# Nanobody mutants against a BrnT family toxin

The target was a bacterial BrnT family toxin.

Target sequence: MEFRWIEWNVQHIAQHGVEPEEAEEVVLTGVTMKGREDTLIATGPTSEGRFLFVVYKKDGNQVFVITARNMTEKEKRSWRKRYGKKKRRP

Starting nanobody (VHH) binder, numbered sequentially along the chain: QVQLQESGGGLVQPGGSLRLSCAASGDISRYFGRGWYRQSPGKQRELVATIDSDGETNHVYSVKGRFTISRENAKNAWYLQMNSLKPEDTGVYYCHAADYSLKESWGQGTQVTVSS

This is the structural model for those sequences.
Amino acid sequence: MEFRWIEWNVQHIAQHGVEPEEAEEVVLTGVTMKGREDTLIATGPTSEGRFLFVVYKKDGNQVFVITARNMTEKEKRSWRKRYGKKKRRP
Amino acid sequence: QVQLQESGGGLVQPGGSLRLSCAASGDISRYFGRGWYRQSPGKQRELVATIDSDGETNHVYSVKGRFTISRENAKNAWYLQMNSLKPEDTGVYYCHAADYSLKESWGQGTQVTVSS
Repeated sequence: MEFRWIEWNVQHIAQHGVEPEEAEEVVLTGVTMKGREDTLIATGPTSEGRFLFVVYKKDGNQVFVITARNMTEKEKRSWRKRYGKKKRRP
Repeated sequence: QVQLQESGGGLVQPGGSLRLSCAASGDISRYFGRGWYRQSPGKQRELVATIDSDGETNHVYSVKGRFTISRENAKNAWYLQMNSLKPEDTGVYYCHAADYSLKESWGQGTQVTVSS
């Protein structure tokens, strides 16, 4: 995957305090679902434990992040219930 | 691929208002990144405001509360309402569109001059 960052989308997600690297991590590791108008949505935590909701578009190998925000507390609870797994490890 | 044309610039006194319009010709449907940039005399071109396909906006700090970006999907147009203008806002304003294939489109620019 090749992420495309321009001033537009960097600043657009910065309004929610999201750095490009955080959005990339969630796109690569999160749960993917379809969004509106051929967009994709990735949800899940970063390695630092921050839960993001990332809307992006994919064209072949290229990914354009349109927006990214923190998940709400309700969204995080639902996400953990559906996809979270308790594991005995470090 | 798309062509962008700004309008609405001009000369205005400090504290005045202008409304910039960007009209797109061609297929704008693949362009999710829409915005306004400006270039002040002796400075680099800088982002002013962004709007996405869901209507979510962002404005840089120096214009927040004074400028408002908006769009009109049915007309393939977006706008910058500029209120409480200051001399520091003087510059050439460019509309901008970007898509996920790395193509960016720029208008030719419209001059905004804020002067006593």

All structures and binding outcomes here were computed, and none was measured.

1. With valine in place of Thr50 in CDR2 and lysine in place of Tyr100 in CDR3, the nanobody was less likely to bind, by the model. Neither this mutant nor the starting sequence could be placed reliably on the target, so contacts could not explain the difference. The starting sequence remained the working design.

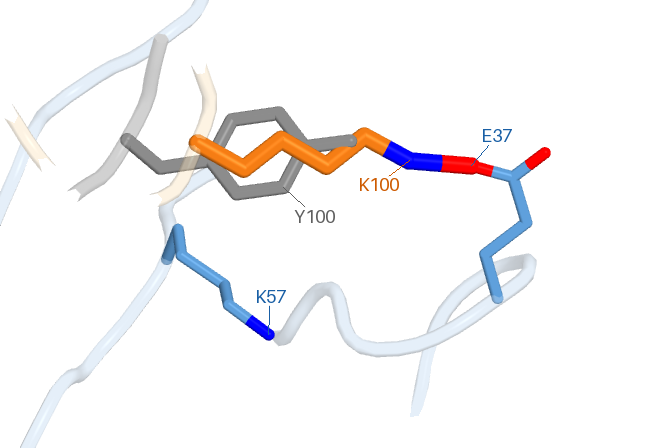
Lysine (orange) in place of binder Tyr100 (gray), with target Glu37 and Lys57 (blue) and the old binder laid onto the new pose. Here and below, any dashes link polar atoms that lie close in one sampled model; only those that persist from model to model count as bonds in the text.

2. Valine in place of Thr50 and tyrosine in place of Ile51, both in CDR2, were predicted to destabilize the complex. The binder's position was again too uncertain to suggest a cause, and neither mutation was kept.

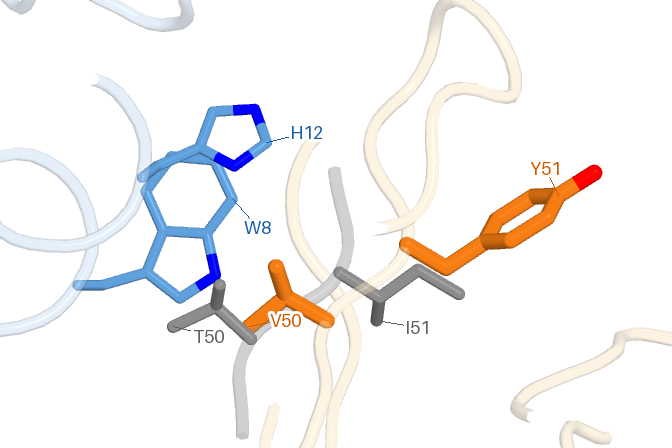
Valine and tyrosine in place of binder Thr50 and Ile51, with target Trp8 and His12.

3. Arginine in place of Gly33 in CDR1 made binding less likely, by the model. A long, charged side chain stood where there had been none, but there was no dependable pose to show what it met. The working design stayed as it was.

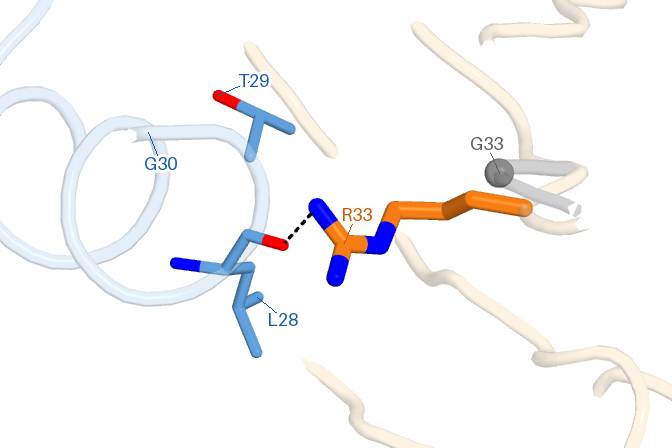
Arginine in place of binder Gly33, with target Leu28, Thr29 and Gly30 and the old binder laid onto the new pose.

4. Leucine in place of Asp54 in CDR2 was predicted to stabilize the complex greatly. The binder now took up a defined position, with Leu54 against Val55 on a target strand. A valine offers a carboxylate nothing in return for lost water, so a nonpolar partner probably suited this spot much better. This mutant became the working design.

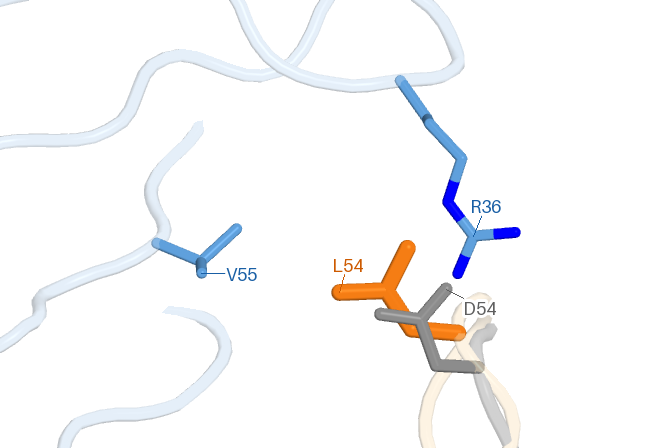
Leucine in place of binder Asp54, with target Arg36 and Val55.

5. The mutant with arginine in place of Gly33 and isoleucine in place of CDR3 Ser101 was far less likely to bind, by the model. Gly33 had grazed target Trp8 and Ser101 had just reached target Arg4, whereas the mutant had no reliable pose. Arginine may have crowded Trp8, although the isoleucine could also have contributed. Both were dropped.

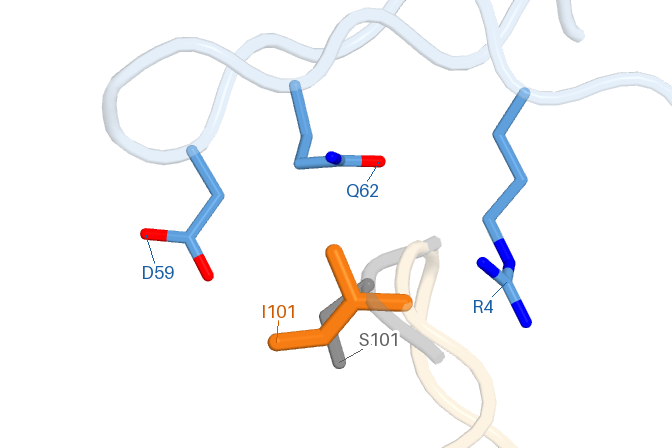
Isoleucine in place of binder Ser101, with target Arg4, Asp59 and Gln62.

6. Methionine in place of Gly33 and phenylalanine in place of Gly35 were predicted to destabilize the complex severely. Both CDR1 glycines had lightly touched target Trp8, and without them the binder's placement became uncertain. One or both probably left room for the large indole ring, and the working design kept them.

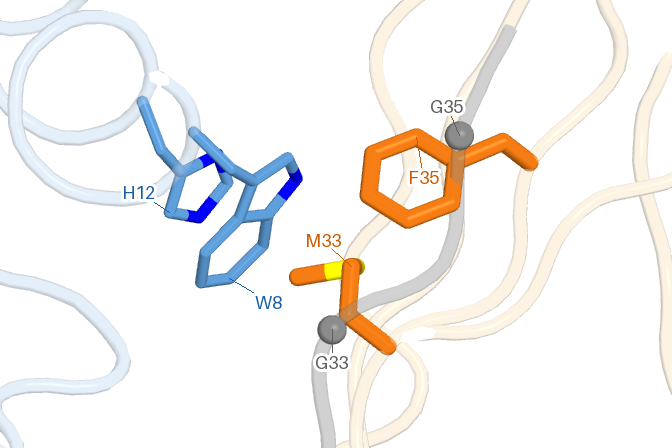
Methionine and phenylalanine in place of binder Gly33 and Gly35, with target Trp8 and His12.

7. Isoleucine in place of Thr50, with alanine in place of Ser101, lowered the modelled likelihood of binding. Like the threonine, Ile50 lay against target Trp8 and His12, but it had no hydroxyl to maintain the hydrogen bond to His12. Ala101 lost the serine's faint contact with target Arg4 and found no steady partner. The missing hydrogen bond was a plausible cause, though not an isolated one, and the pair was discarded.

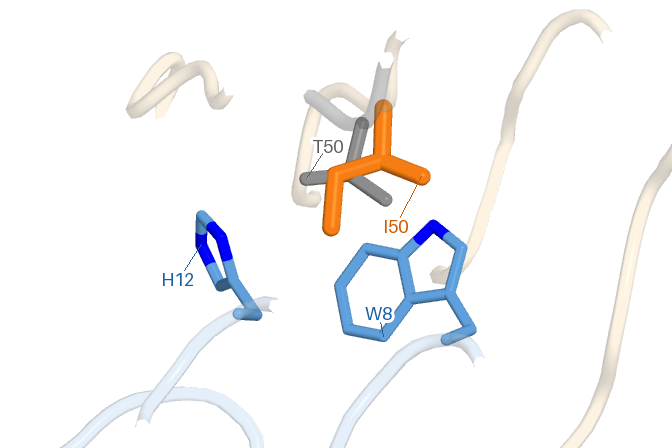
Isoleucine in place of binder Thr50, with target Trp8 and His12.

8. With phenylalanine in place of CDR2 Asn58 and lysine in place of Ser101, the nanobody was more likely to bind, by the model. Asn58 had hydrogen-bonded to the backbone of target Gln11 and touched Gln15, while the new ring rested against both of these helix glutamines. Position 101 traded its marginal contact with target Arg4 for packing against the oppositely charged Asp59. Either gain may have outweighed the lost hydrogen bond and the loss of binder Thr50's packing against target His12. Both mutations joined Leu54 in the working design.

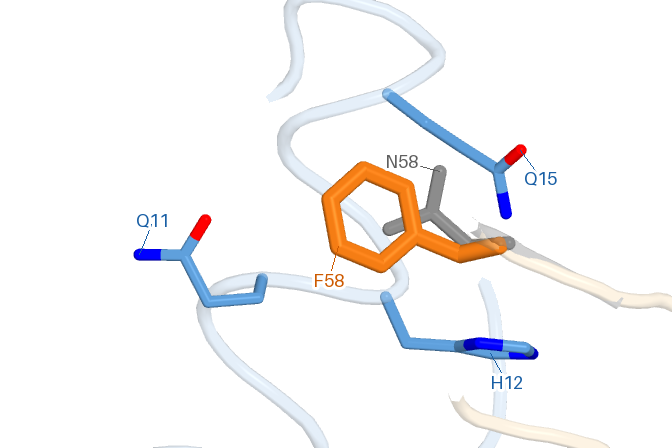
Phenylalanine in place of binder Asn58, with target Gln11, His12 and Gln15.

9. Lysine in place of Ala98 in CDR3 was predicted to destabilize the complex greatly. The alanine had brushed target Ile6, whereas the lysine formed a salt bridge with target Glu7 in a different pose. A charge was probably unwelcome beside the nonpolar Ile6, and the new ion pair apparently did not make up for the rearrangement. The mutation was not kept.

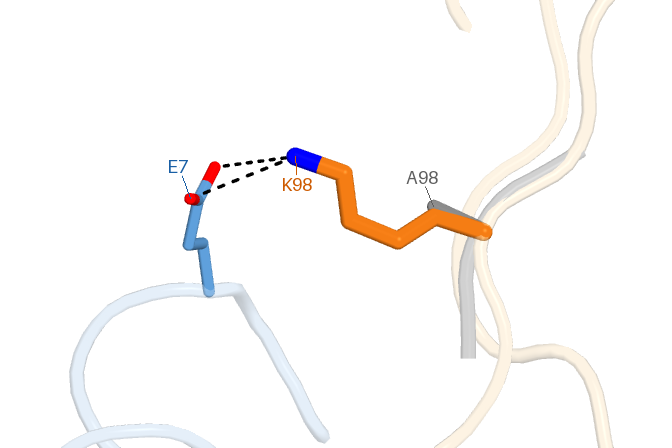
Lysine in place of binder Ala98, with target Glu7 and the old binder laid onto the new pose.

10. Leucine in place of Phe58 left the nanobody less likely to bind, by the model. It held the contact with target Gln15 but lost Gln11, and a new salt bridge from binder Lys101 to target Asp59 did not compensate. The broad aromatic ring seemed better able to span two residues a helical turn apart, and Phe58 stayed.

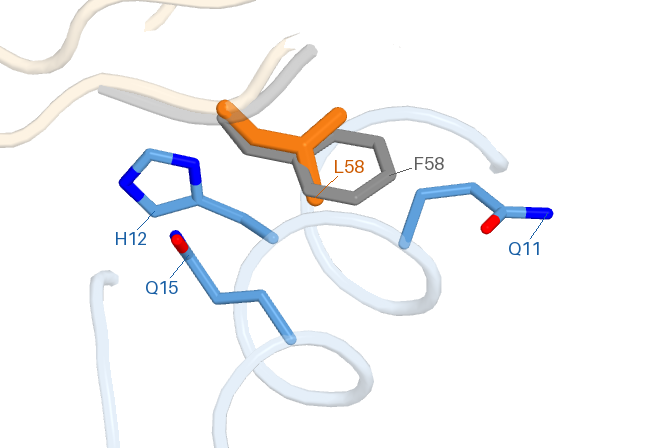
Leucine in place of binder Phe58, with target Gln11, His12 and Gln15.

11. Tyrosine in place of Gly33 and asparagine in place of CDR2 Glu56 brought a large predicted destabilization. Glu56 had lain against target His12 and His16 and hydrogen-bonded to His16 and Thr67, but the mutant could not be positioned with confidence. The shorter, neutral asparagine may have missed those partners, or the tyrosine may have crowded target Trp8, which the glycine had only skimmed. Neither was carried forward.

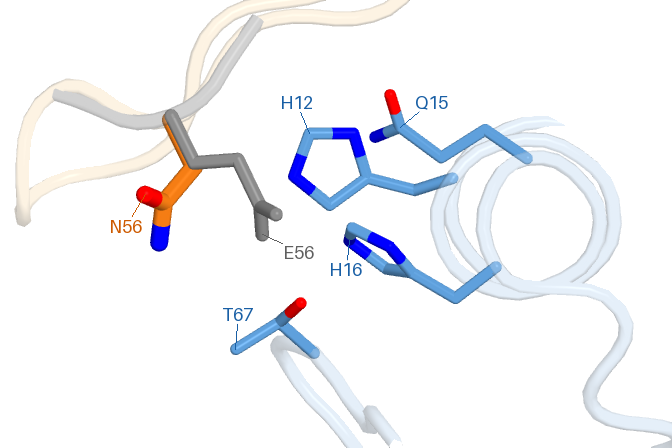
Asparagine in place of binder Glu56, with target His12, Gln15, His16 and Thr67 and the mutant laid onto the earlier pose.

12. With leucine in place of Glu56 and tryptophan in place of Tyr100, binding was far less likely, by the model. Leu56 touched only target Thr67 and made neither of the glutamate's hydrogen bonds. Trp100 kept the tyrosine's contact with target Lys57 but lost Asp59, and binder Leu54 came away from target Val55. The result again suggested a need for polar bonds at position 56, though the tryptophan's share was unknown. The working design was unchanged.

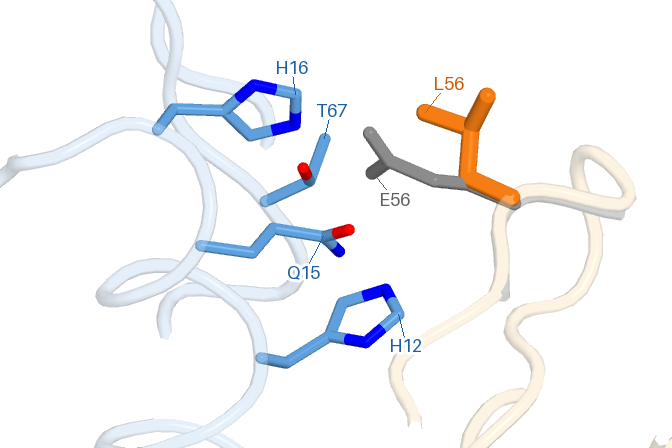
Leucine in place of binder Glu56, with target His12, Gln15, His16 and Thr67.

13. Tryptophan in place of CDR1 Arg34 and isoleucine in place of Ala98 were predicted to stabilize the complex greatly. Where the alanine had scarcely reached target Ile6, Ile98 nestled against Ile6, Trp8 and Phe64, while position 34 kept its backbone hydrogen bond to Trp8. The binder's framework Leu47 gained a backbone hydrogen bond to target Glu7 and its Lys101 a salt bridge to target Asp59, although its Leu102 stopped packing against target Arg4. Filling the hydrophobic patch was a likely explanation, but the two mutations were not tested separately. Both entered the working design.

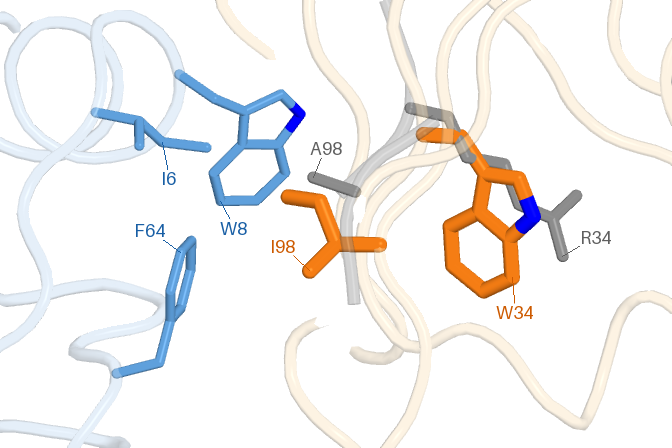
Isoleucine and tryptophan in place of binder Ala98 and Arg34, with target Ile6, Trp8 and Phe64.

14. Isoleucine in place of Asp52 in CDR2 made the nanobody far less likely to bind, by the model. It kept the aspartate's packing against target Trp8, His12 and Ile66 and added Thr67, but lost the hydrogen bond to His12. Binder Ser53 gained a hydrogen bond to target Glu37, and binder Glu56 gained one to target Gln15 along with packing against His12. The carboxylate's pairing with the histidine was apparently worth more than all these additions, and Asp52 was retained.

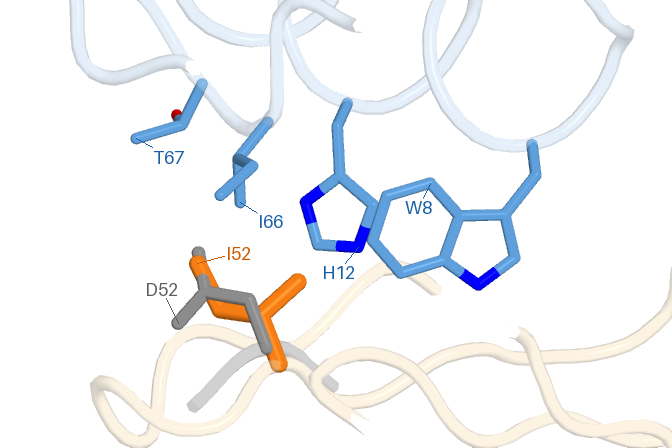
Isoleucine in place of binder Asp52, with target Trp8, His12, Ile66 and Thr67.

15. Tyrosine in place of Gly35, together with leucine in place of Ile98, was predicted to destabilize the complex severely. Tyr35 pressed against target Trp8, which the glycine had only grazed, and Leu98 kept target Trp8 and Phe64 but lost Ile6. The pose shifted, giving binder Arg30 a salt bridge to target Glu37 and binder Tyr31 a backbone hydrogen bond to target Arg36. In exchange, binder Phe32 left target Phe64, and binder Trp34 and Leu47 lost their backbone bonds to the target. The bulky tyrosine may have displaced the binder, though leucine's different branching could also have mattered. Neither was kept.

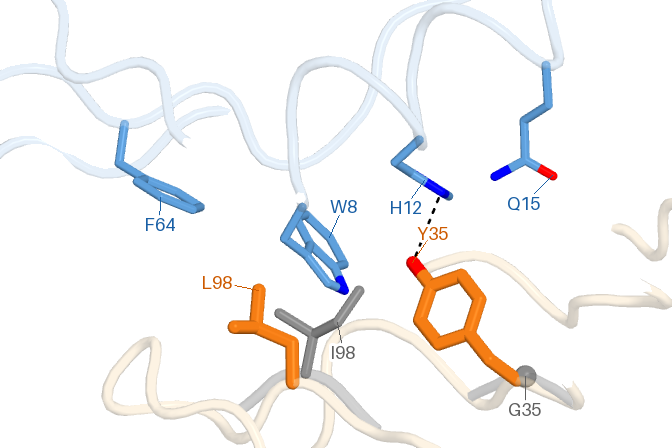
Leucine and tyrosine in place of binder Ile98 and Gly35, with target Trp8, His12, Gln15 and Phe64 and the old binder laid onto the new pose.

16. The mutant with serine in place of Thr50 and tryptophan in place of Leu54 was less likely to bind, by the model. Ser50 preserved the packing against target Trp8 and the hydrogen bond to His12, and Trp54 added target Thr39 and Ile66 to the Val55 contact. However, binder Asp52 parted from target Ile66, binder Phe58 parted from target His12, and the salt bridge to target Asp59 broke. The larger ring may have disturbed the fit, or threonine's methyl group may have been missed. Both mutations were dropped.

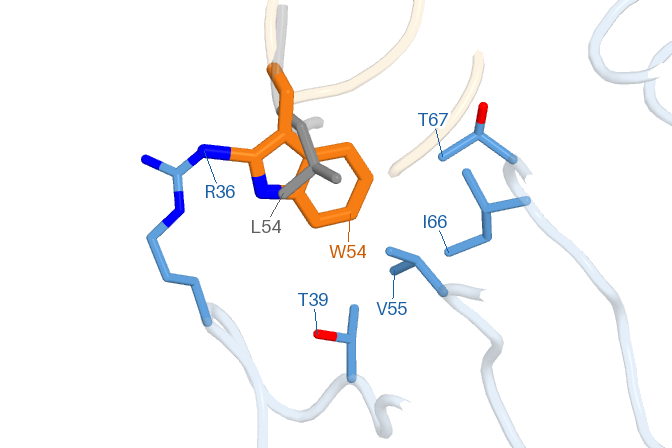
Tryptophan in place of binder Leu54, with target Arg36, Thr39, Val55, Ile66 and Thr67.

The best design was mutant 13, which had acquired Trp34, Leu54, Phe58, Ile98 and Lys101. Its interface was predicted with confidence, and by the model it was far more likely to bind than the starting nanobody.

Final sequence: QVQLQESGGGLVQPGGSLRLSCAASGDISRYFGWGWYRQSPGKQRELVATIDSLGETFHVYSVKGRFTISRENAKNAWYLQMNSLKPEDTGVYYCHAIDYKLKESWGQGTQVTVSS

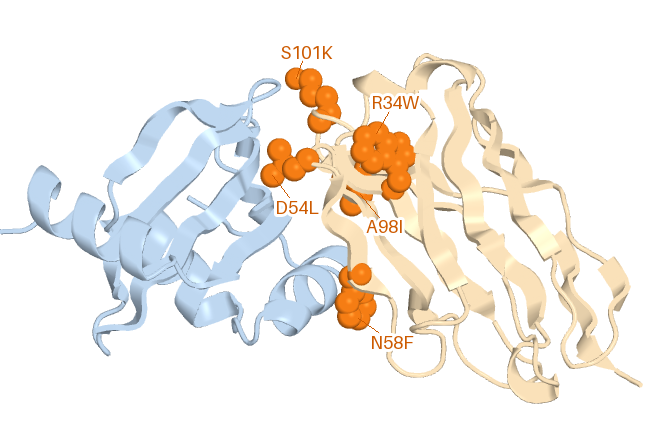
The whole final complex, with the target pale blue, the binder pale orange and the side chains that differ from the start as orange spheres.

The predictions favored a binder that covered the target's nonpolar surface with well-fitted hydrophobic side chains. Binder Leu54 against target Val55 was the clearest single gain. Binder Ile98, which arrived with Trp34, covered target Ile6, Trp8 and Phe64, and binder Phe32 and Leu102 also met that phenylalanine. Along the target helix, at Gln11, His12 and Gln15, an aromatic ring at binder position 58 was preferred to leucine.

They also favored polar partners for the target's histidines: binder Asp52 and Thr50 for His12, and binder Glu56 for His16 and nearby Thr67. The case was firmest for Asp52, the only one of the three replaced on its own. Complementary charges completed the modelled interface, with binder Lys101 facing target Asp59 and binder Glu104 facing target Arg4.

The predictions disfavored lysine at binder position 98 and the exchange of hydrogen-bonding side chains near the histidines for aliphatic ones. They also argued, mostly from paired mutations, against bulk at binder Gly33 and Gly35, beside target Trp8. Extra contacts were not favored when they came at the expense of the arrangement around target Trp8 and His12.